# Shaping a nanobody against a cupin domain

The target is a cupin type-2 domain-containing protein from Pseudomonadota: MTKVKDTASLIGDTFNPFPEPYKSILGDSECKGLGDLFGLTQFGVNLEILEPNAQSALRHWHTKSDEFLYLLEGELCLIMDGGEQVMKRGMCVGFPGGVENGHHLVNRSDKQAKFIVIGSRVAGDKAHYPDDDFKWVEASSGNWVACRKDGTRY

The binder is a nanobody, which starts as: QVQLVESGGGLVQAGGSLRLSCAASERSFSRYSFGWFRQAPGKEREFVAAIRLMDDDTDYADSVKGRFTISRDNNKNTISLQMNSLKPEDTAVYYCAAARRGPRLQLEEEYEHWGQGTQVTVSS

The two are predicted to dock like this:
């Protein structure tokens, strides 16, 4: 029988897979993979907890995957191609796959902030990083490697 | 890429106990569910026990309930299977496995990474 879970009692993941300088720029966060907890396969559902000065991701957009954000606690600055907006509890935003609007959240406050992100899992999806000399490249080994846009490894 | 290495197998008399251990390579260890499976000679591999990511909820095959206990140590990146009151029918190769998802941990196809196995032999 499927059991309801209190997200406050779950232990999240603080691992950051990005190389320097991006690891330091992204700051400290915790991710609770709620979708994975329940075996959801068609989309990710993650509870993200950002410490002051942390960022949700490098600013990016997806070629195929939809992304949806919902603020639960605290205050985050949403940065997009067209400018910035402050998001507070109860505010939401969506980013359809294929729309070239690079986005991410930055915690410019002095308090922890929390949000839900939902992202569809679409085969062949790629992320693009308009502000950074960065891309993920699948190596001949099958592993994903952090590279500059000219293909050289970090 | 999670690598799993089992240890702690061996020969034990019926009624005895063994503790199996599974060492996992580190990359987001807390984001994995883990399971133990076993395969006796001439039989299909079967589910034994599982522990779920994030909340450590557990599940057991009916044949081992009350006798076996799965546990996780996030500090050591290890998963253990305490096996008490062992019976000759528990004789098998025991495999540790890892999955990124939680609800159907009895199903082999949910597990992306597998160890090489450790032999447990229970003599009468």
């Amino acid at each position: 029988m499927t059991k309801v879970k209190d997200t406050a009692s779950l232990i999240g993941d603080t691992f950051n897979p990005f190389p320097e300088p991006y690891k330091s720029i992204l700051g400290d966060s915790e991710c609770k993979g709620l979708g994975d907890l329940f075996g959801l396969t068609q989309f990710g559902v993650n509870l993200e907890i950002l410490e002051p000065n942390a960022q949700s991701a490098l600013r990016h957009w997806h070629t195929k995957s939809d992304e949806f954000l919902y603020l639960l606690e605290g205050e985050l600055c949403l940065i997009m191609d067209g400018g910035e907006q402050v998001m507070k509890r109860g505010m939401c935003v969506g980013f359809p796959g294929g729309v070239e609007n690079g986005h991410h959240l930055v915690n410019r406050s002095d308090k922890q902030a929390k949000f839900i992100v939902i992202g569809s899992r679409v085969a062949g999806d790629k992320a693009h990083y308009p502000d950074d000399d960065f891309k993920w490249v699948e190596a001949s080994s099958g592993n994903w490697v952090a590279c500059r846009k000219d293909g050289t490894r970090y | 890429q999670v690598q799993l290495v089992e240890s702690g197998g061996g020969l034990v008399q019926a009624g005895g106990s063994l503790r199996l251990s599974c060492a996992a390579s580190e990359r987001s260890f807390s984001r994995y569910s883990f399971g133990w499976f076993r395969q006796a000679p001439g039989k299909e591999r079967e589910f034994v026990a599982a522990i779920r990511l994030m909340d450590d909820d557990t599940d057991y095959a009916d044949s081992v309930k009350g006798r076996f206990t799965i546990s996780r140590d996030n500090n050591k990146n290890t998963i253990s299977l305490q096996m008490n009151s062992l019976k000759p029918e528990d004789t098998a190769v025991y495999y540790c496995a890892a999955a990124r998802r939680g609800p159907r941990l009895q199903l082999e196809e949910e597990y992306e990474h597998w160890g090489q196995g450790t032999q447990v032999t229970v003599s009468s």

The site combines a mostly looped stretch of the target, from Lys3 to Phe15, with a segment from Cys31 to Gly39 that runs from strand into helix. It mixes charged residues, such as Lys5, Asp13 and Asp36, with hydrophobic ones, such as Leu10 and Leu37. Of the nanobody's binding loops, CDR1 lies by target Asp13, CDR2 reaches from Lys5 to Leu37, and CDR3 runs past Asp36 and Gly39.

Every structure and outcome here comes from computational prediction of the interface, and none is measured. Residues are numbered sequentially along each chain, without an antibody numbering scheme.

## Trial 1: S28V

With S28V in CDR1, predicted binding is sharply reduced from that of the starting design. Binder Ser28 hydrogen-bonds to target Asp13, and valine has no hydroxyl to do the same. That may explain the drop, but the variant cannot be placed reliably on the target, so its contacts are unknown. We keep serine.

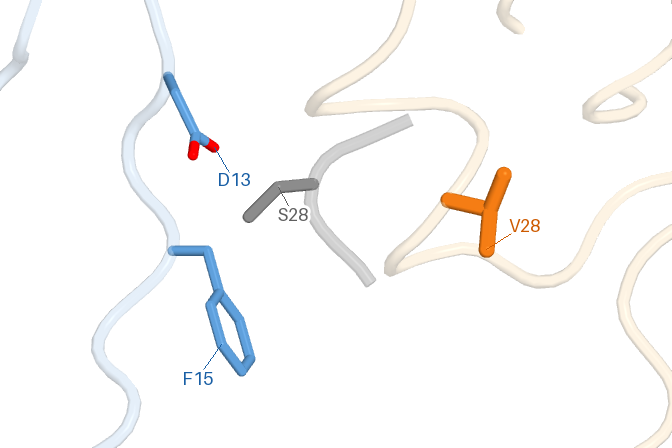
S28V laid onto the earlier pose near target Asp13 and Phe15, with the old side chain gray, the new one orange and target residues blue. Here and below, any dashes link polar atoms that lie close in one sampled model; some don't hold up in repeat predictions, and the text doesn't count them.

## Trial 2: M54L

M54L in CDR2 leaves predicted binding essentially unchanged. Like methionine, leucine rests against target Leu10, Lys32, Gly33 and Leu37 and shares a backbone hydrogen bond with Ile11, so it seems an adequate hydrophobic substitute. Elsewhere, binder Arg101 loses its packing against target Gly39 and Thr41, but also escapes the like charge of Arg121. The starting design remains the current lead.

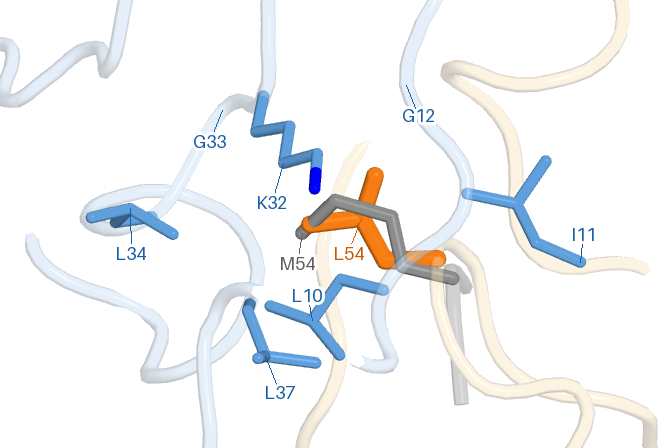
M54L among target Leu10, Ile11, Lys32, Gly33 and Leu37.

## Trial 3: S30N

The CDR1 change S30N scores above the current lead. Serine only grazes target Gly12 and Asp13, whereas asparagine hydrogen-bonds to the Gly12 backbone and lies against Asp13. Its longer, amide-bearing side chain probably spans a gap that serine cannot. We carry Asn30 forward.

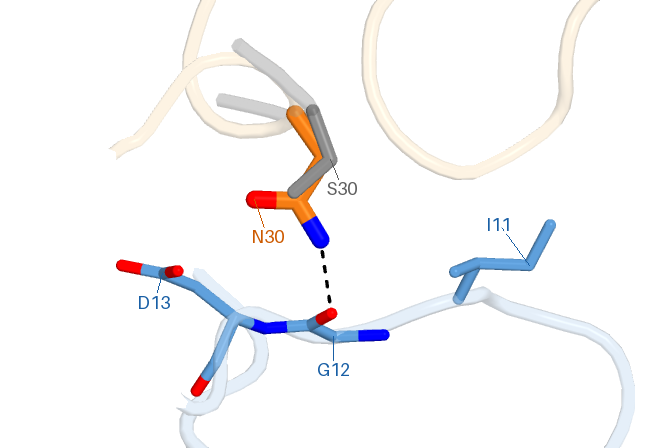
S30N beside target Ile11, Gly12 and Asp13.

## Trial 4: S28T

S28T scores far below the current lead. Threonine retains a hydroxyl that could, in principle, reproduce serine's hydrogen bond to target Asp13. Its extra methyl group may get in the way, but the prediction gives no dependable placement in which to check that. Ser28 stays.

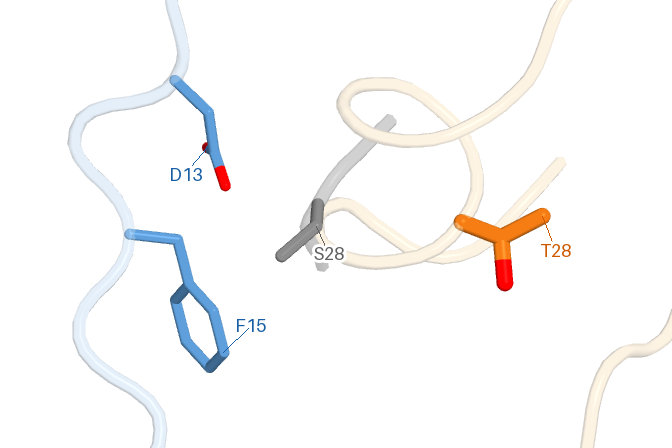
S28T laid onto the earlier pose, with target Asp13 and Phe15.

## Trial 5: R52I

With R52I in CDR2, predicted binding is greatly improved. Binder Arg52 touches target Leu37, but holds its positive charge near target Lys5. Isoleucine keeps the Leu37 contact without the charge, and binder Asp55 gains packing against target Leu10. Relief of repulsion, along with a better hydrophobic match, is the likely reason. This becomes the current lead.

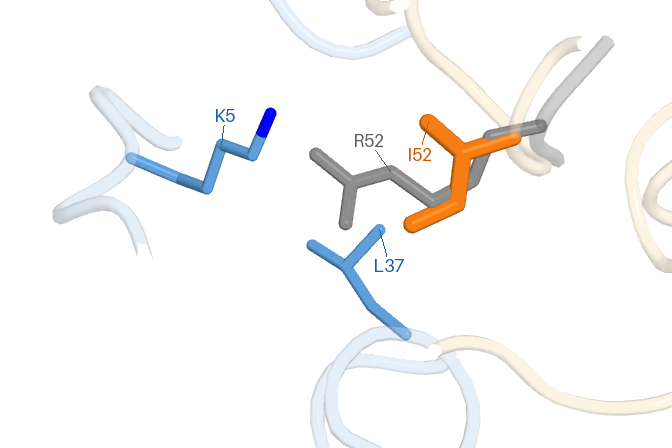
R52I with target Lys5 and Leu37.

## Trial 6: S28T

S28T, now made in the design carrying Ile52, reduces predicted binding. Serine's hydrogen bond to target Asp13 disappears, and threonine forms no lasting contact in its place. A hydroxyl alone is apparently not enough: branching beside the backbone may stop it from pointing toward the carboxylate. The change is dropped.

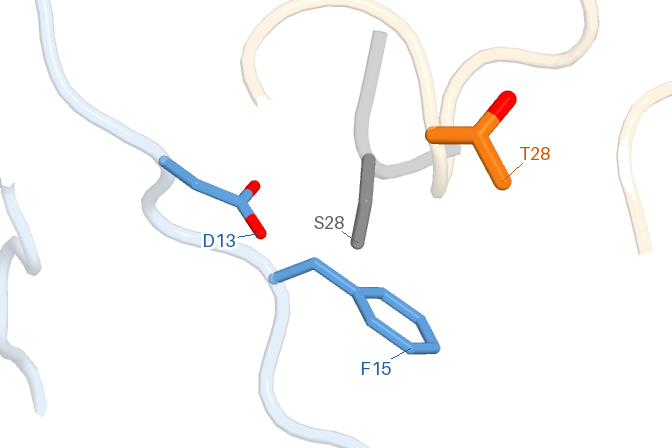
S28T near target Asp13 and Phe15.

## Trial 7: R31Q

R31Q in CDR1 scores below the current lead. In that lead, binder Arg31 both lies against target Asp13 and forms a salt bridge with it. Glutamine keeps the packing and adds a hydrogen bond to the backbone of target Ile11, but has no charge. The new bond seems not to repay the lost salt bridge, and arginine stays.

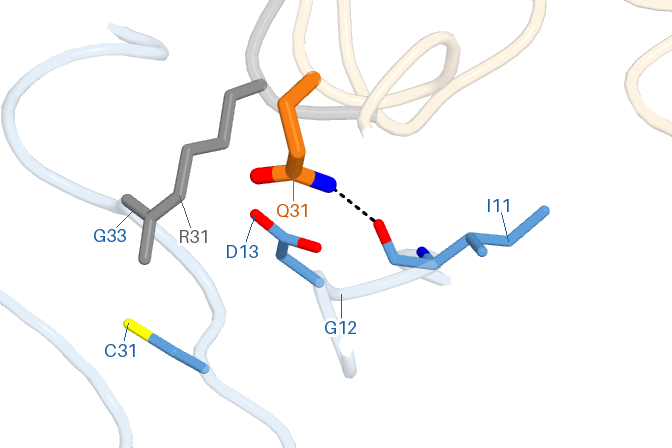
R31Q with target Ile11, Gly12 and Asp13.

## Trial 8: S28P

With S28P, predicted binding is reduced. Proline merely brushes target Asp13 and Phe15 and cannot donate serine's hydrogen bond, although binder Asn30 picks up packing against Asp13. Together with valine and threonine, this suggests that the position needs a small, unbranched hydrogen-bond donor. We retain Ser28.

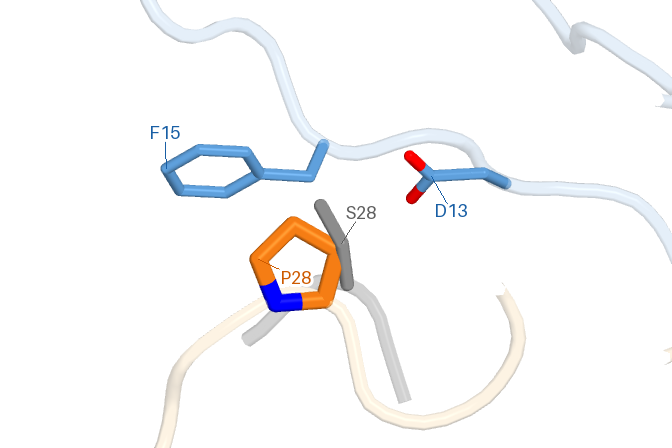
S28P beside target Asp13 and Phe15.

## Trial 9: G102R

In CDR3, G102R scores far below the current lead. Arginine preserves glycine's backbone hydrogen bond to target Asp36 and adds contact with Leu37, while binder Asn30 gains contact with target Gly12. However, binder Ile52 comes off target Leu37, and binder Arg101 off target Gly39 and Thr41. The bulky side chain may be displacing its neighbours. Glycine stays.

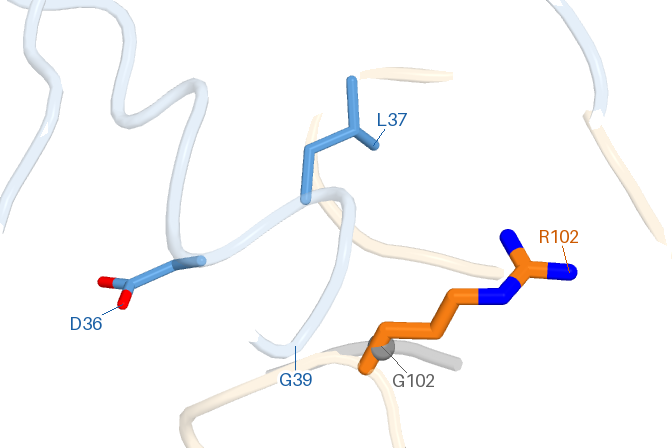
G102R with target Asp36, Leu37 and Gly39.

## Trial 10: L53M/R101H

The pair L53M/R101H improves predicted binding. In CDR2, methionine covers target Asp36 and Leu37, as leucine does. In CDR3, Arg101 has a salt bridge to target Asp36, a hydrogen bond to the Leu40 backbone and packing against Asp36, Gly39 and Thr41, but sits near the positive Arg121. Histidine only skims Asp36 and Gly39.

The lost contacts do not explain a gain. Less repulsion or a better fit of methionine might, but neither change is tested alone. Both enter the current lead.

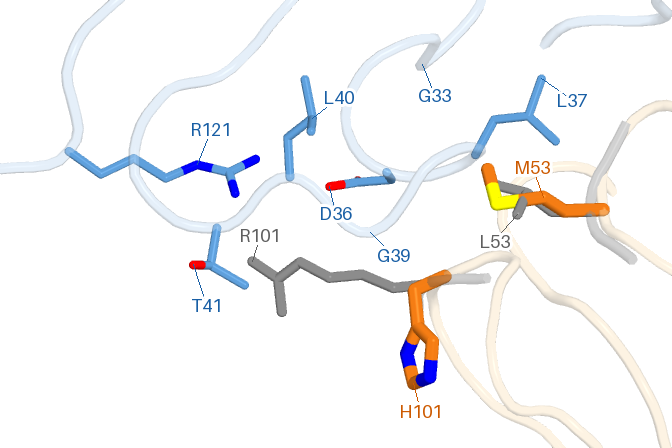
L53M/R101H with target Asp36, Leu37, Gly39, Leu40, Thr41 and Arg121.

## Trial 11: G102M

G102M greatly reduces predicted binding. The backbone hydrogen bond to target Asp36 is lost, and methionine hardly reaches that residue. Binder His101 gains a hydrogen bond to Asp36, but binder Pro103 loses contact with target Phe38. A side chain here plausibly alters how the loop sits, and we keep Gly102.

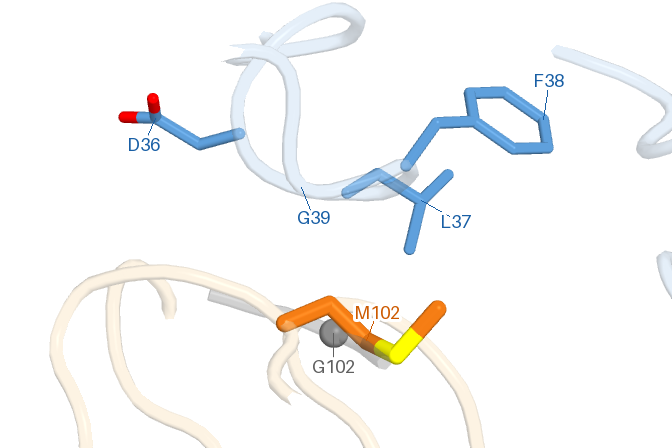
G102M along target Asp36, Leu37, Phe38 and Gly39.

## Trial 12: P103Y

P103Y in CDR3 scores about level with the current lead. Proline rests on target Phe38 and Gly39, while tyrosine keeps only the Gly39 contact. Since the two side chains differ so much, this position appears to have some latitude. The current lead keeps Pro103.

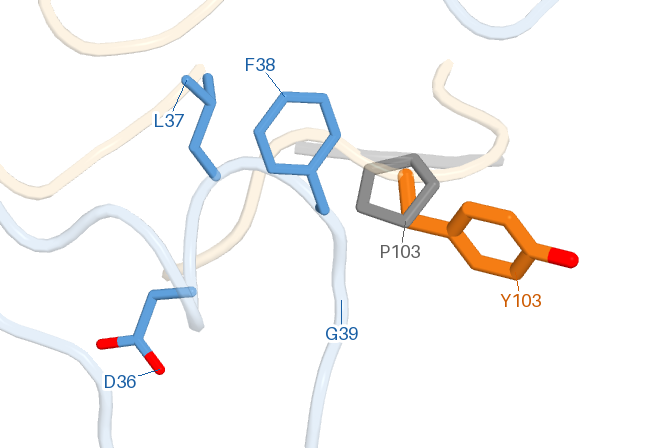
P103Y near target Phe38 and Gly39.

## Trial 13: R27K/G102N

With R27K/G102N, predicted binding is strongly reduced. In CDR1, lysine lies against target Phe15 as arginine does. Binder Asn102 trades the backbone hydrogen bond for glancing contacts along target Asp36 to Gly39. Binder Ile52 and Met53 both leave target Leu37, and Met53 also leaves Asp36.

New contacts, from binder Arg100 and His101 to target Asp36 and from binder Gln1 to target Asn143, do not compensate. Earlier trials make position 102 the likelier cause, though a cost from Lys27 cannot be excluded. Neither change is kept.

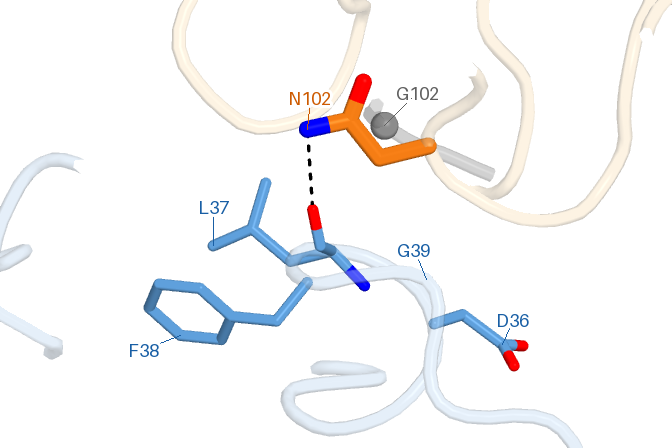
G102N with target Asp36, Leu37, Phe38 and Gly39.

## Trial 14: M54I

M54I scores far below the current lead. Isoleucine holds the backbone hydrogen bond to target Ile11 and the packing against Leu10, Ile11 and Leu37, but misses Lys32 and Gly33. Binder Ile52 also loses target Leu37, while binder Asn30 gains packing against target Asp13. Methionine and leucine both reach Lys32 and Gly33, so isoleucine's branch next to the backbone is probably a poorer fit. Met54 stays.

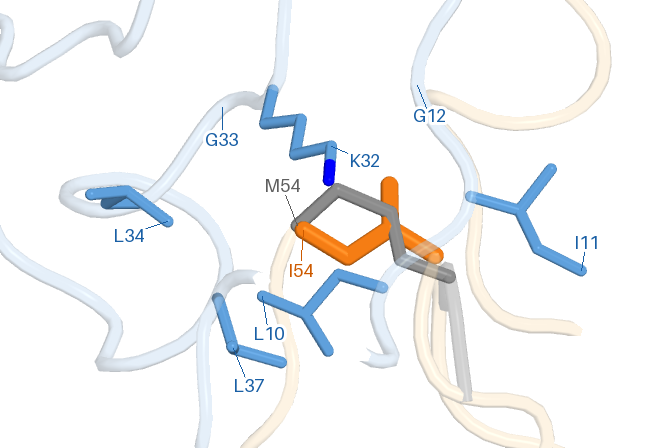
M54I among target Leu10, Ile11, Lys32, Gly33 and Leu37.

## Trial 15: I52L

After I52L, predicted binding is about the same. Both side chains touch target Leu37, and neither brings a charge near Lys5. Hydrophobic character seems to matter more here than the position of the branch. We stay with Ile52.

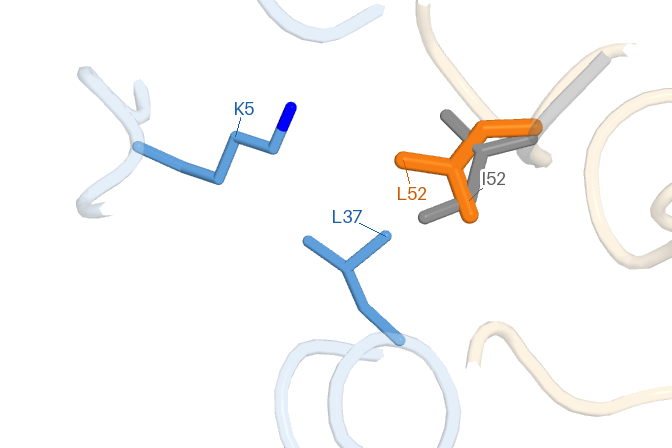
I52L with target Lys5 and Leu37.

## Trial 16: H101T/G102T

H101T/G102T sharply reduces predicted binding. Binder Thr101 settles against target Asp36, which histidine only grazes. Binder Thr102 keeps the backbone bond to Asp36, touches target Leu37 and hydrogen-bonds to its backbone. Yet binder Ile52 loses Leu37, and binder Pro103 loses target Phe38. This resembles the other replacements of Gly102, though the effects of the two changes cannot be separated. Both are dropped.

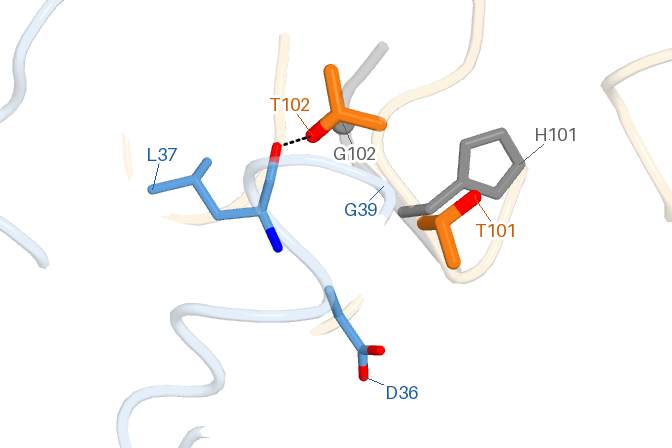
H101T/G102T with target Asp36, Leu37 and Gly39.

## What this target wants

The best design carries S30N/R52I/L53M/R101H, has a confidently modelled interface and scores far above the start: QVQLVESGGGLVQAGGSLRLSCAASERSFNRYSFGWFRQAPGKEREFVAAIIMMDDDTDYADSVKGRFTISRDNNKNTISLQMNSLKPEDTAVYYCAAARHGPRLQLEEEYEHWGQGTQVTVSS

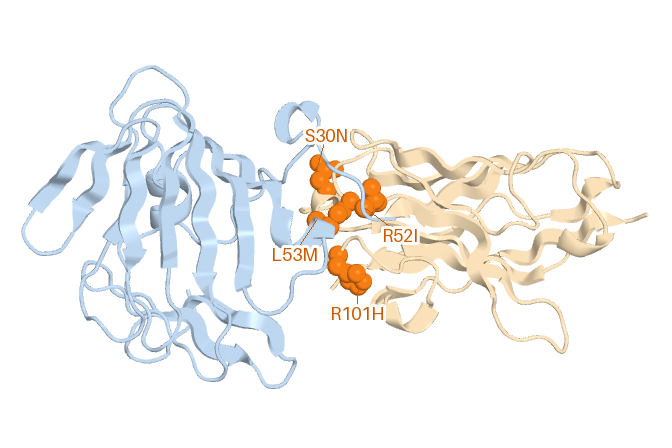
The final complex, with the target pale blue, the binder pale orange and side chains that differ from the start as orange spheres.

Around target Gly12 and Asp13, the predictions favor polar CDR1 residues: a small hydroxyl at Ser28, an amide at Asn30 and a positive charge at Arg31. Beside them, binder Arg27 covers target Phe15.

Over target Leu37, they favor a hydrophobic CDR2, with isoleucine or leucine at 52 and methionine or leucine at 54. Binder Met53 is supported only as a pair with His101. Binder Asp55 and Asp57 form salt bridges with target Lys5, though neither is varied. In CDR3, the predictions favor Gly102, whose backbone bonds to target Asp36, while position 103 accepts proline or tyrosine.

They argue against arginine at binder position 52, isoleucine at 54, losing the charge at 31, and replacing Ser28 or Gly102. A new contact is worth judging alongside what its neighbours lose, especially the packing of CDR2 over target Leu37.